# Mutations in a minibinder against a bacterial BMC domain-containing protein

Target, a bacterial BMC domain-containing protein: MKAIGMIETKGLVGAIEAVDSMVKSANVEVLGLQQSGGGLVAVFVQGDVGAVKAAIDAGAASVKKVSEIVSVHIIARPSEETMKVLPAWDKPAKGK

Starting minibinder, 91 residues: SSSEVYRVAKRLLESTAFRIFLEFLEQQAEKIEDPNDEFAKKLKKLIRLLREVYKASGGGKNRIDFSALLANPELAREFIEALEEVLERFQ

Modelled complex:
């Protein structure tokens, strides 16, 4: 089971910055963005736990230059139940 | 602000960031039920413009090409205005 990482930012600008930085810095897949309340936006990534940790570190560093980080989380071994409460971004990605 | 618009536009040149941004906007548009919602109108306009850019860019090649959009002054203005409004909503 791959690890899940999350960065929650104040605003979409920060979230897009995080996406770009994380995918360029580590071998992670972006699961998607989710509005978590008001203008807050969460970015979710998946990959090996080391890659996720690296992505979170790089993304957080980049976001701080342009926006505010509200929270970060890493779930090293998410259970099947945990995956069910995440947004359904793994909709048929194969079918786009 | 124009600096925020520039930052996002620069990131949208990369196909992963572009796709994730477009998917997020599509999700947000699906949540808005009122057809007269002013934000929904701006959001749908931005989505439409981005879809045309994505299609013209081969649907996720290495680089997203905004040249056709930017060569049309009316579309460029509409894009910048819509993008700014959307970014302000999620601050």
């Amino acid at each position: 089971m791959k690890a899940i990482g999350m960065i929650e930012t104040k605003g979409l600008v920060g979230a897009i910055e995080a996406v770009d930085s994380m995918v360029k810095s580590a071998n992670v897949e972006v699961l998607g963005l989710q509005q978590s309340g008001g203008g807050l936006v969460a970015v979710f990534v998946q990959g090996d736990v080391g890659a996720v940790k690296a992505a979170i570190d790089a993304g957080a560093a980049s976001v701080k230059k342009v926006s505010e980080i509200v929270s970060v989380h890493i779930i090293a071994r998410p259970s099947e139940e945990t995956m069910k409460v995440l947004p359904a971004w793994d909709k048929p990605a194969k079918g786009k | 602000s124009s600096s925020e618009v520039y930052r996002v536009a620069k990131r949208l040149l990369e196909s992963t960031a572009f796709r994730i941004f477009l998917e997020f906007l599509e999700q947000q548009a699906e949540k808005i039920e009122d057809p007269n919602d002013e934000f929904a109108k701006k959001l749908k306009k931005l989505i439409r413009l981005l879809r045309e850019v994505y299609k013209a860019s081969g649907g996720g090649k290495n680089r997203i090409d905004f040249s056709a959009l930017l060569a049309n002054p009316e579309l460029a203005r509409e894009f910048i205005e819509a993008l700014e409004e959307v970014l302000e909503r999620f601050q």

The site on the target comprised helical residues L12, V13, I16, E17, V19, D20, V23, K24 and V66, strand residues K10, V30, G32, L33, Q34, Q35 and V41, and loop residues G11, G39 and W89. The starting binder met it through helices 1 and 2, the loop between them, and its C-terminal end. All structures and outcomes here are computed predictions, untested by experiment. Each mutant was made from the running best and compared with it, and mutations always refer to the binder.

## 1. F90Y

F90Y ranked better and became the running best. In the C-terminal loop, tyrosine kept phenylalanine's backbone hydrogen bond to target L12 and its packing against L12 and Q35. The added hydroxyl made no identified contact, leaving the gain unexplained.

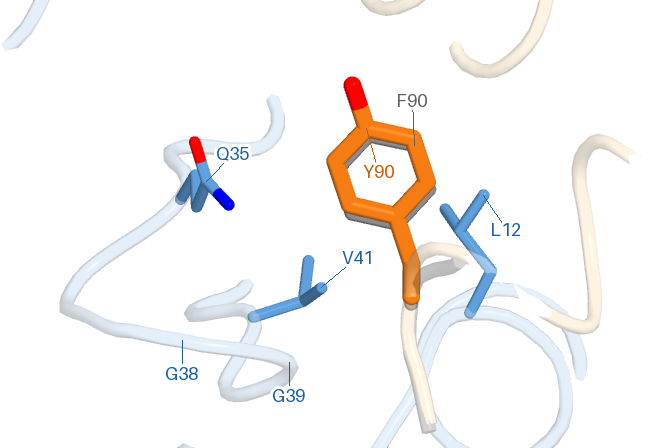
F90Y near target L12 and Q35, with the old side chain gray, the new one orange and target residues blue. Only one of the repeated predictions is pictured each time, with dashes for its possible hydrogen bonds; the text counts only contacts that most of the models share.

## 2. F21Y

F21Y ranked worse. On helix 2, phenylalanine had lain against target L12 and I16, whereas tyrosine met I16, V19 and L33. The binder shifted, losing contacts with target V23, K24 and V66. A hydroxyl probably fitted poorly among these nonpolar side chains.

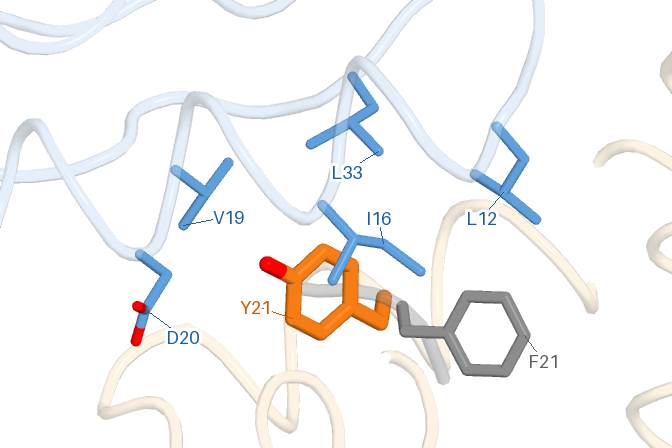
F21Y with target L12, I16, V19, D20 and L33.

## 3. F24H

F24H ranked far worse. The helix 2 phenylalanine had covered target L12, L33, Q34 and Q35, but with histidine the binder could not be placed reliably. The smaller, more polar ring was presumably a poor substitute on this patch.

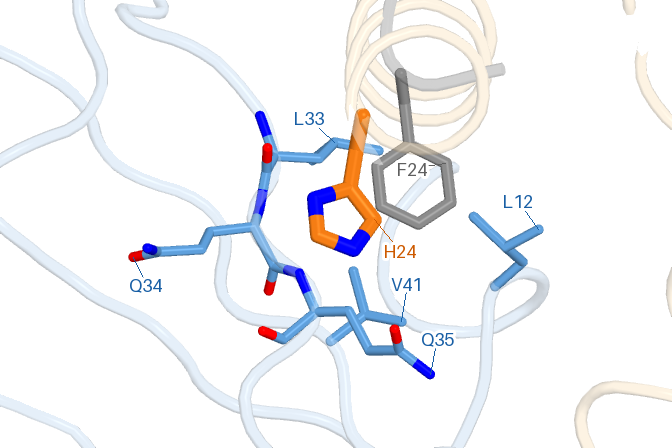
F24H laid onto the earlier pose, with target L12, L33, Q34, Q35 and V41.

## 4. R89N

Predicted binding was far weaker with R89N, and no dependable complex emerged. The arginine, on helix 5, had only grazed target G39, so direct contacts did not explain the loss. Asparagine favors helices less and may have unsettled this segment.

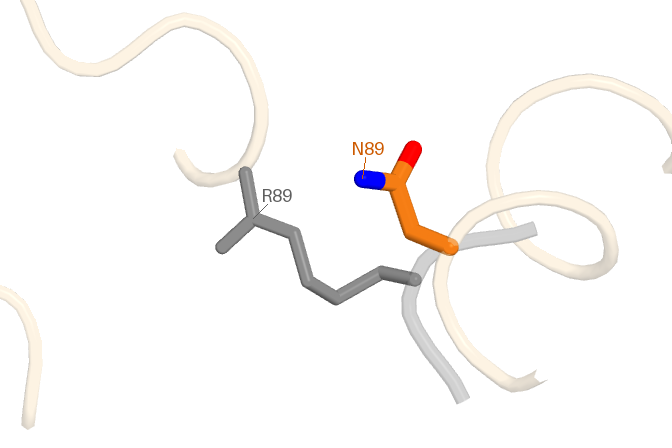
R89N, with no target residue close enough to draw.

## 5. V86D

V86D underperformed badly in silico. The helix 5 valine had made only marginal contact with target L12, yet aspartate left the binding mode uncertain. A charge near that leucine, or against the binder's own core, was plausibly costly.

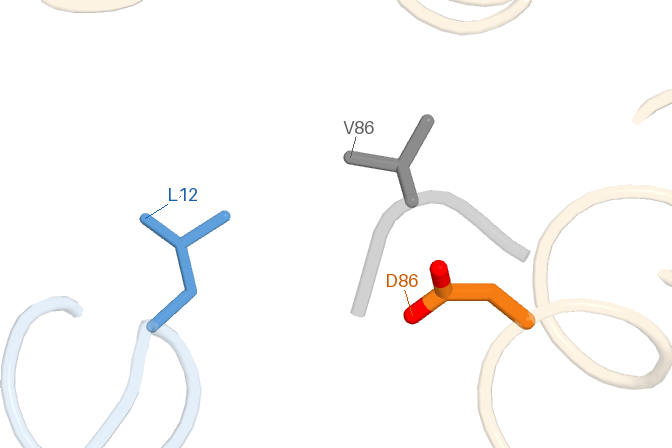
V86D laid onto the earlier pose, with target L12.

## 6. R89F

R89F ranked worse. Arginine's slight contact with target G39 disappeared, and phenylalanine found no lasting partner. Helix 1 contacts also rearranged, with binder E4 leaving target V13. Since asparagine had also ranked lower, arginine's charge or reach may have mattered indirectly.

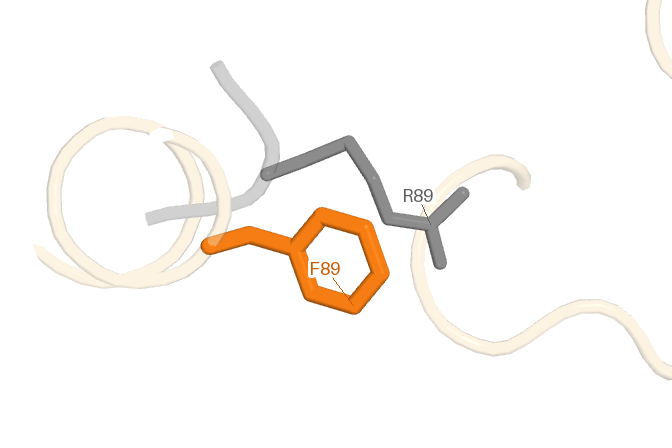
R89F, with no target residue near enough to show.

## 7. R7F

R7F outperformed the running best in silico and replaced it. On helix 1, arginine had packed only against target V66, while phenylalanine spanned V13, E17 and V66. Covering both valines with a nonpolar ring probably outweighed the loss of binder R11's salt bridge to target D20.

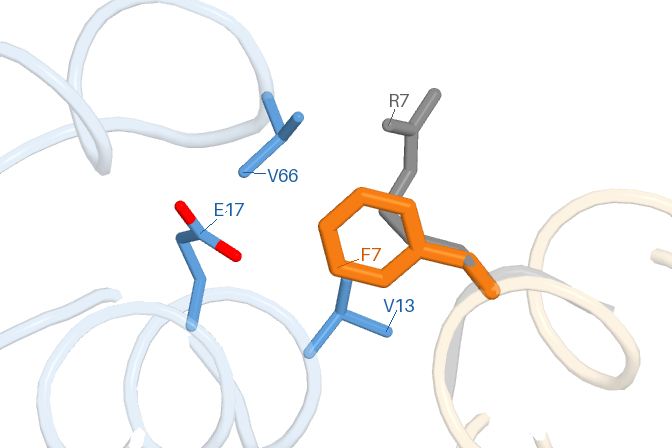
R7F with target V13, E17 and V66.

## 8. E14K+F24Y+L87M

E14K+F24Y+L87M ranked far worse. In the loop, binder K14 formed a salt bridge with target D20 but sat near the like-charged target K24. Binder Y24 lost target Q34 and gained a backbone hydrogen bond with Q35, while M87 only skimmed target L12 and V13, which leucine had packed against. The pose moved, breaking binder Y90's backbone hydrogen bond. The new polar contacts evidently did not compensate, though this mutant could not apportion the loss.

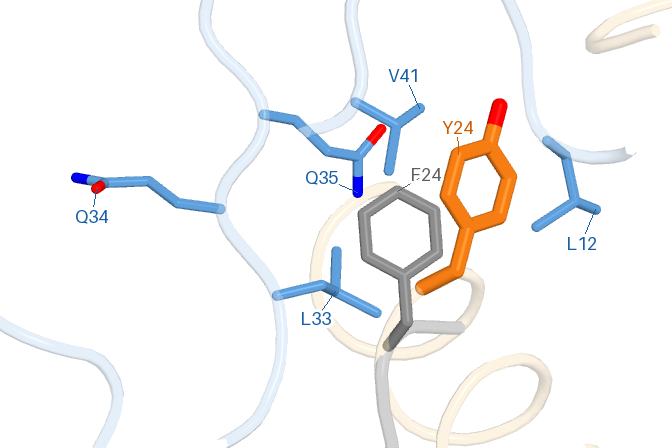
F24Y with target L12, L33, Q34, Q35 and V41.

## 9. F7H+Q28L+L87W

Predicted binding was much weaker for F7H+Q28L+L87W, which gave no reliable placement. Binder F7 and L87 had both contacted target V13, while Q28 had only brushed target Q35. A more polar ring at 7 or excess bulk at 87 could have disrupted packing, but no mutation was isolated.

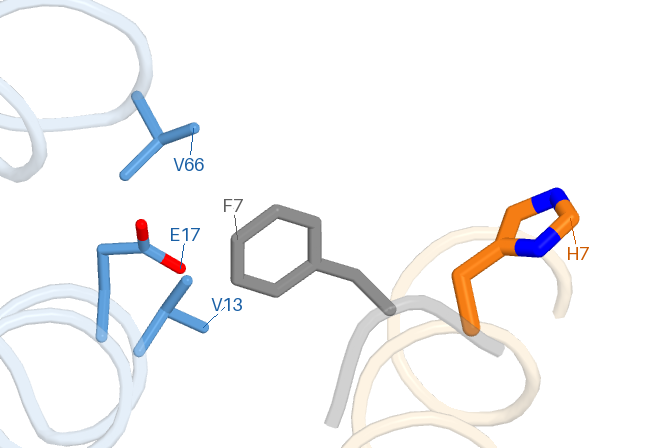
F7H with target V13, E17 and V66.

## 10. A40L+L43M+R89E

A40L+L43M+R89E also ranked far worse, with no trustworthy complex. Binder A40 and L43, on helix 3, had made no persistent target contact, and R89 very little. Altered internal packing or the charge reversal may have been responsible.

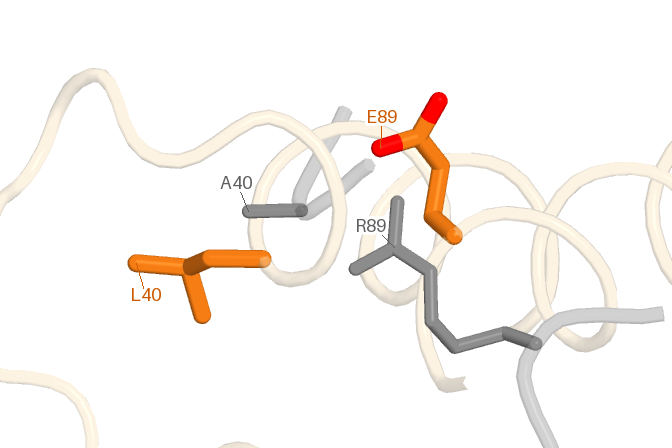
R89E and A40L laid onto the earlier pose, with no target residue close enough to draw.

## 11. F7Y+V8L+Q91K

F7Y+V8L+Q91K underperformed in silico. Binder Y7 hydrogen-bonded to target E17 but lost V13, and binder L8 moved from target V13 to I16. The terminal lysine, like the glutamine before it, remained peripheral. Binder E4 also left target V13, so uncovering that valine was a plausible shared cause.

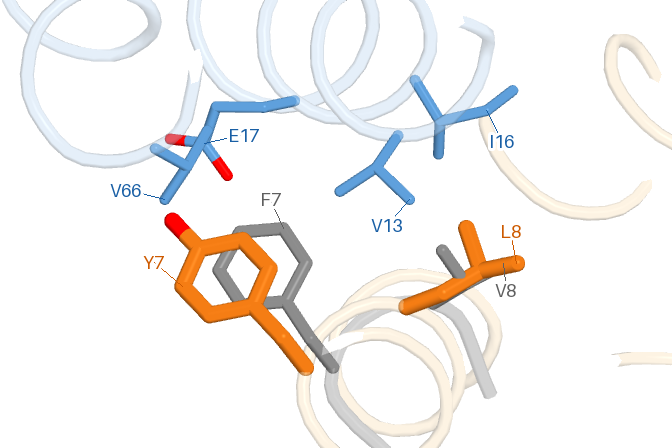
F7Y and V8L with target V13, I16, E17 and V66.

## 12. L25V

L25V ranked far worse. Neither side chain at this helix 2 position made sustained target contact, and the interface even gained contacts elsewhere, so these offered no explanation. The shorter, beta-branched valine may have weakened the helix or its packing within the binder.

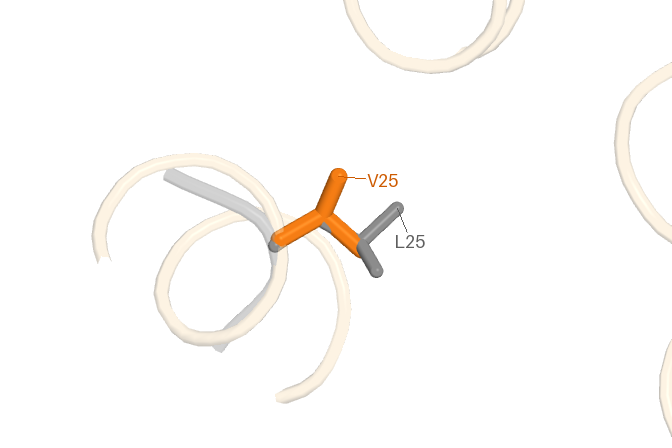
L25V, with no target residue within drawing range.

## 13. R11Y

With R11Y, predicted binding was far weaker. Tyrosine preserved this helix 1 position's packing against target I16 and D20, but replaced the salt bridge to E17 with a hydrogen bond. Binder F7 also lost contact with target E17. The two acidic target residues probably favored a positive charge here.

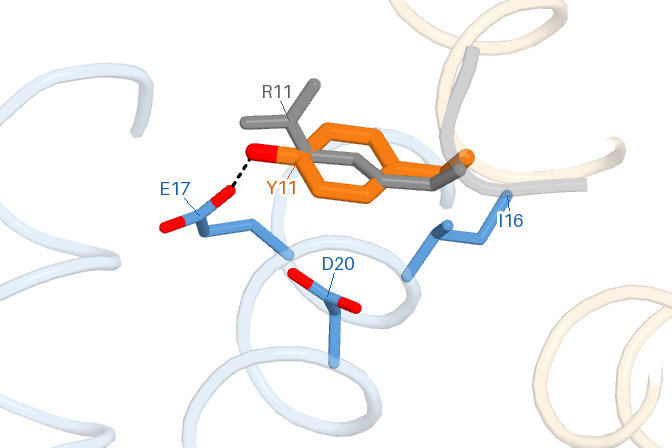
R11Y with target I16, E17 and D20.

## 14. F24Y

F24Y alone ranked far worse. The ring retained target L12, L33, Q35 and V41 but lost Q34, and the binder shifted, drawing its E4 and L87 away from target V13. This mutation could therefore have accounted for the loss in mutant 8. Together with F24H, it suggested that the position needed a fully nonpolar ring.

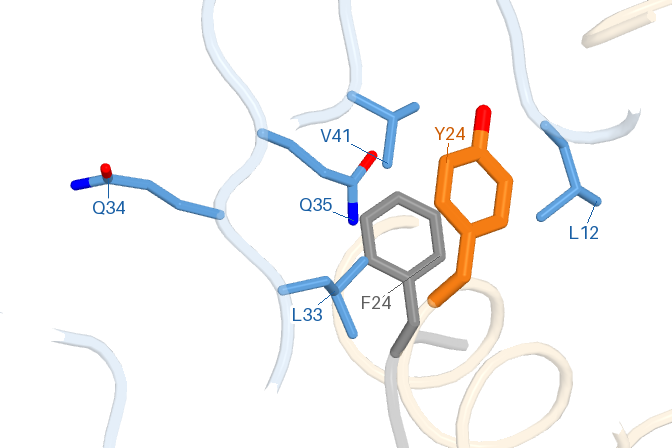
F24Y alone, with target L12, L33, Q34, Q35 and V41.

## 15. F7Y+A17I+F21L

F7Y+A17I+F21L ranked about the same, and the running best stood. Binder Y7 kept target V13 and hydrogen-bonded to E17, but lost V66. Binder I17 reached target D20, where alanine had only grazed I16 and V19, and L21 retained target L12 and I16. Binder R11 switched its salt bridge from target E17 to D20. Gains and losses may have cancelled.

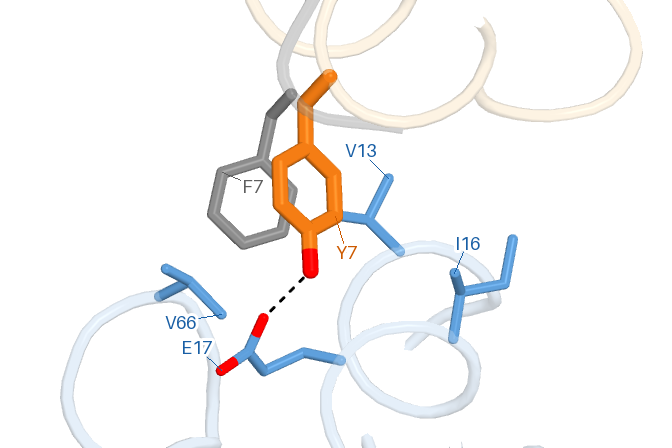
F7Y with target V13, I16, E17 and V66.

## 16. A9T

A9T left predicted binding essentially unchanged and was not kept. Neither alanine nor threonine at this helix 1 position engaged the target consistently, which fitted the neutral result.

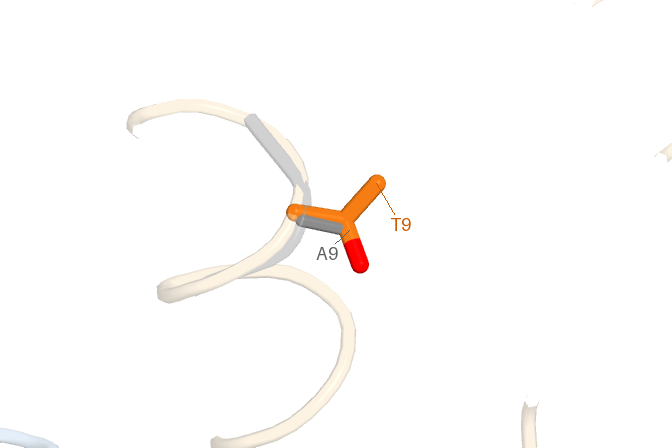
A9T, with no target residue close enough to show.

## 17. E14N+F21L+A71G

E14N+F21L+A71G ranked better and became the running best. Glutamate had lain loosely near target D20 and K24, whereas asparagine hydrogen-bonded to D20, plausibly also relieving repulsion between acids. Binder L21 kept target L12 and I16, position 71 on helix 4 stayed off the interface, and binder T16 gained target V30. The benefit could not be assigned to any one mutation.

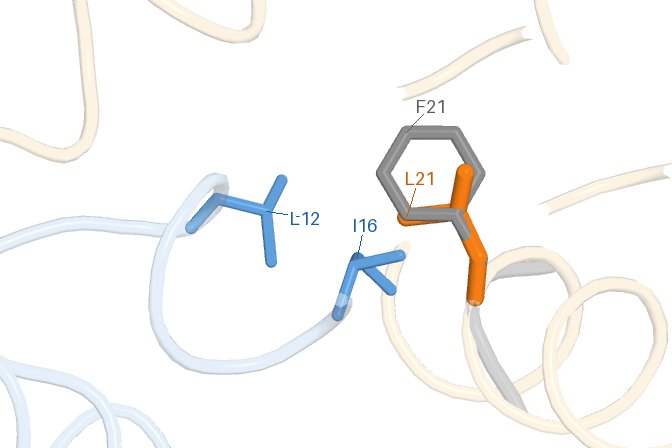
F21L with target L12 and I16.

## 18. L21V

Predicted binding was weaker with L21V. Valine kept target I16 but no longer reached L12, and binder T16 lost target V23 and V30. Considered alongside the phenylalanine, tyrosine and leucine variants, this suggested a need for a nonpolar side chain able to bridge target L12 and I16.

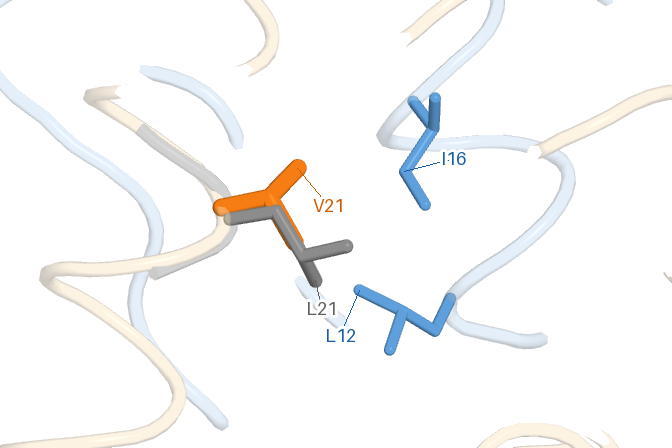
L21V with target L12 and I16.

## 19. Q28V

Q28V underperformed by a wide margin in silico. Glutamine and valine both made only glancing contact with target Q35, but binder F24 lost target Q34, and binder E4 and V8 lost target V13. As at position 25, a beta-branched residue may have perturbed helix 2.

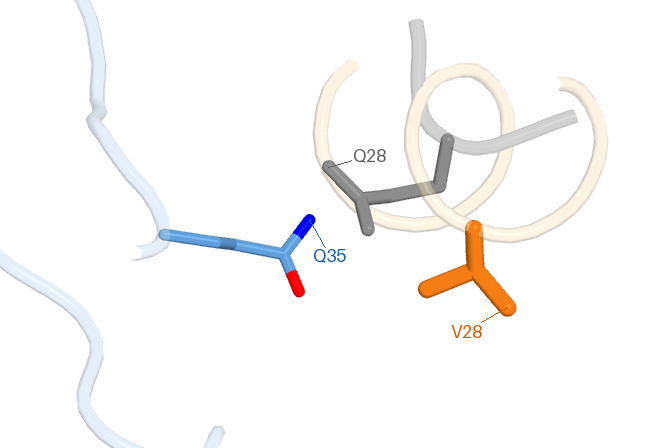
Q28V with target Q35.

## Final design and what the target favors

The best design was mutant 17, which carried R7F+E14N+F21L+A71G+F90Y. It ranked far better than the start and had a confidently predicted interface.

Final sequence: SSSEVYFVAKRLLNSTAFRILLEFLEQQAEKIEDPNDEFAKKLKKLIRLLREVYKASGGGKNRIDFSALLGNPELAREFIEALEEVLERYQ

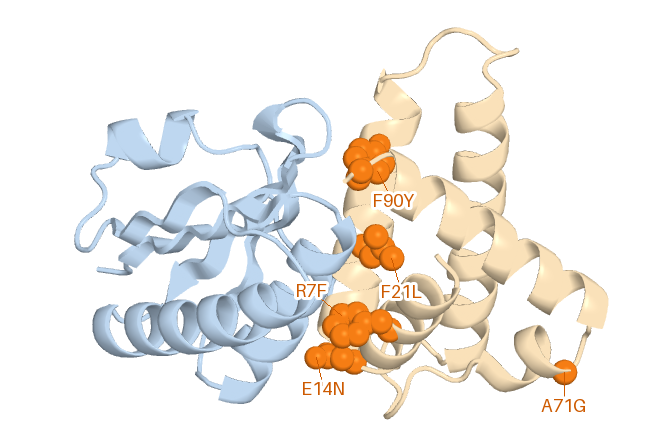
The final complex, with the target pale blue, the binder pale orange and side chains that differ from the start as orange spheres.

The predictions favored nonpolar coverage of target L12, V13 and I16. On the binder, this meant phenylalanine at 7 across target V13 and V66, leucine or phenylalanine at 21, and phenylalanine at 24 between target L12 and the L33–Q35 strand. Tyrosine was preferred at 90, where the backbone hydrogen-bonded to target L12. Binder E4, V8, T16, I20 and L87 completed the packing, although none was varied alone.

Beside target E17 and D20, the predictions favored arginine at binder position 11 and, less certainly, a neutral hydrogen-bonding side chain at 14. They disfavored polar rings at 21 and 24, a short side chain at 21, aspartate at 86, and valine at 25 or 28. Every mutant that replaced binder R89 also ranked worse, so residues with little target contact were not necessarily free to change.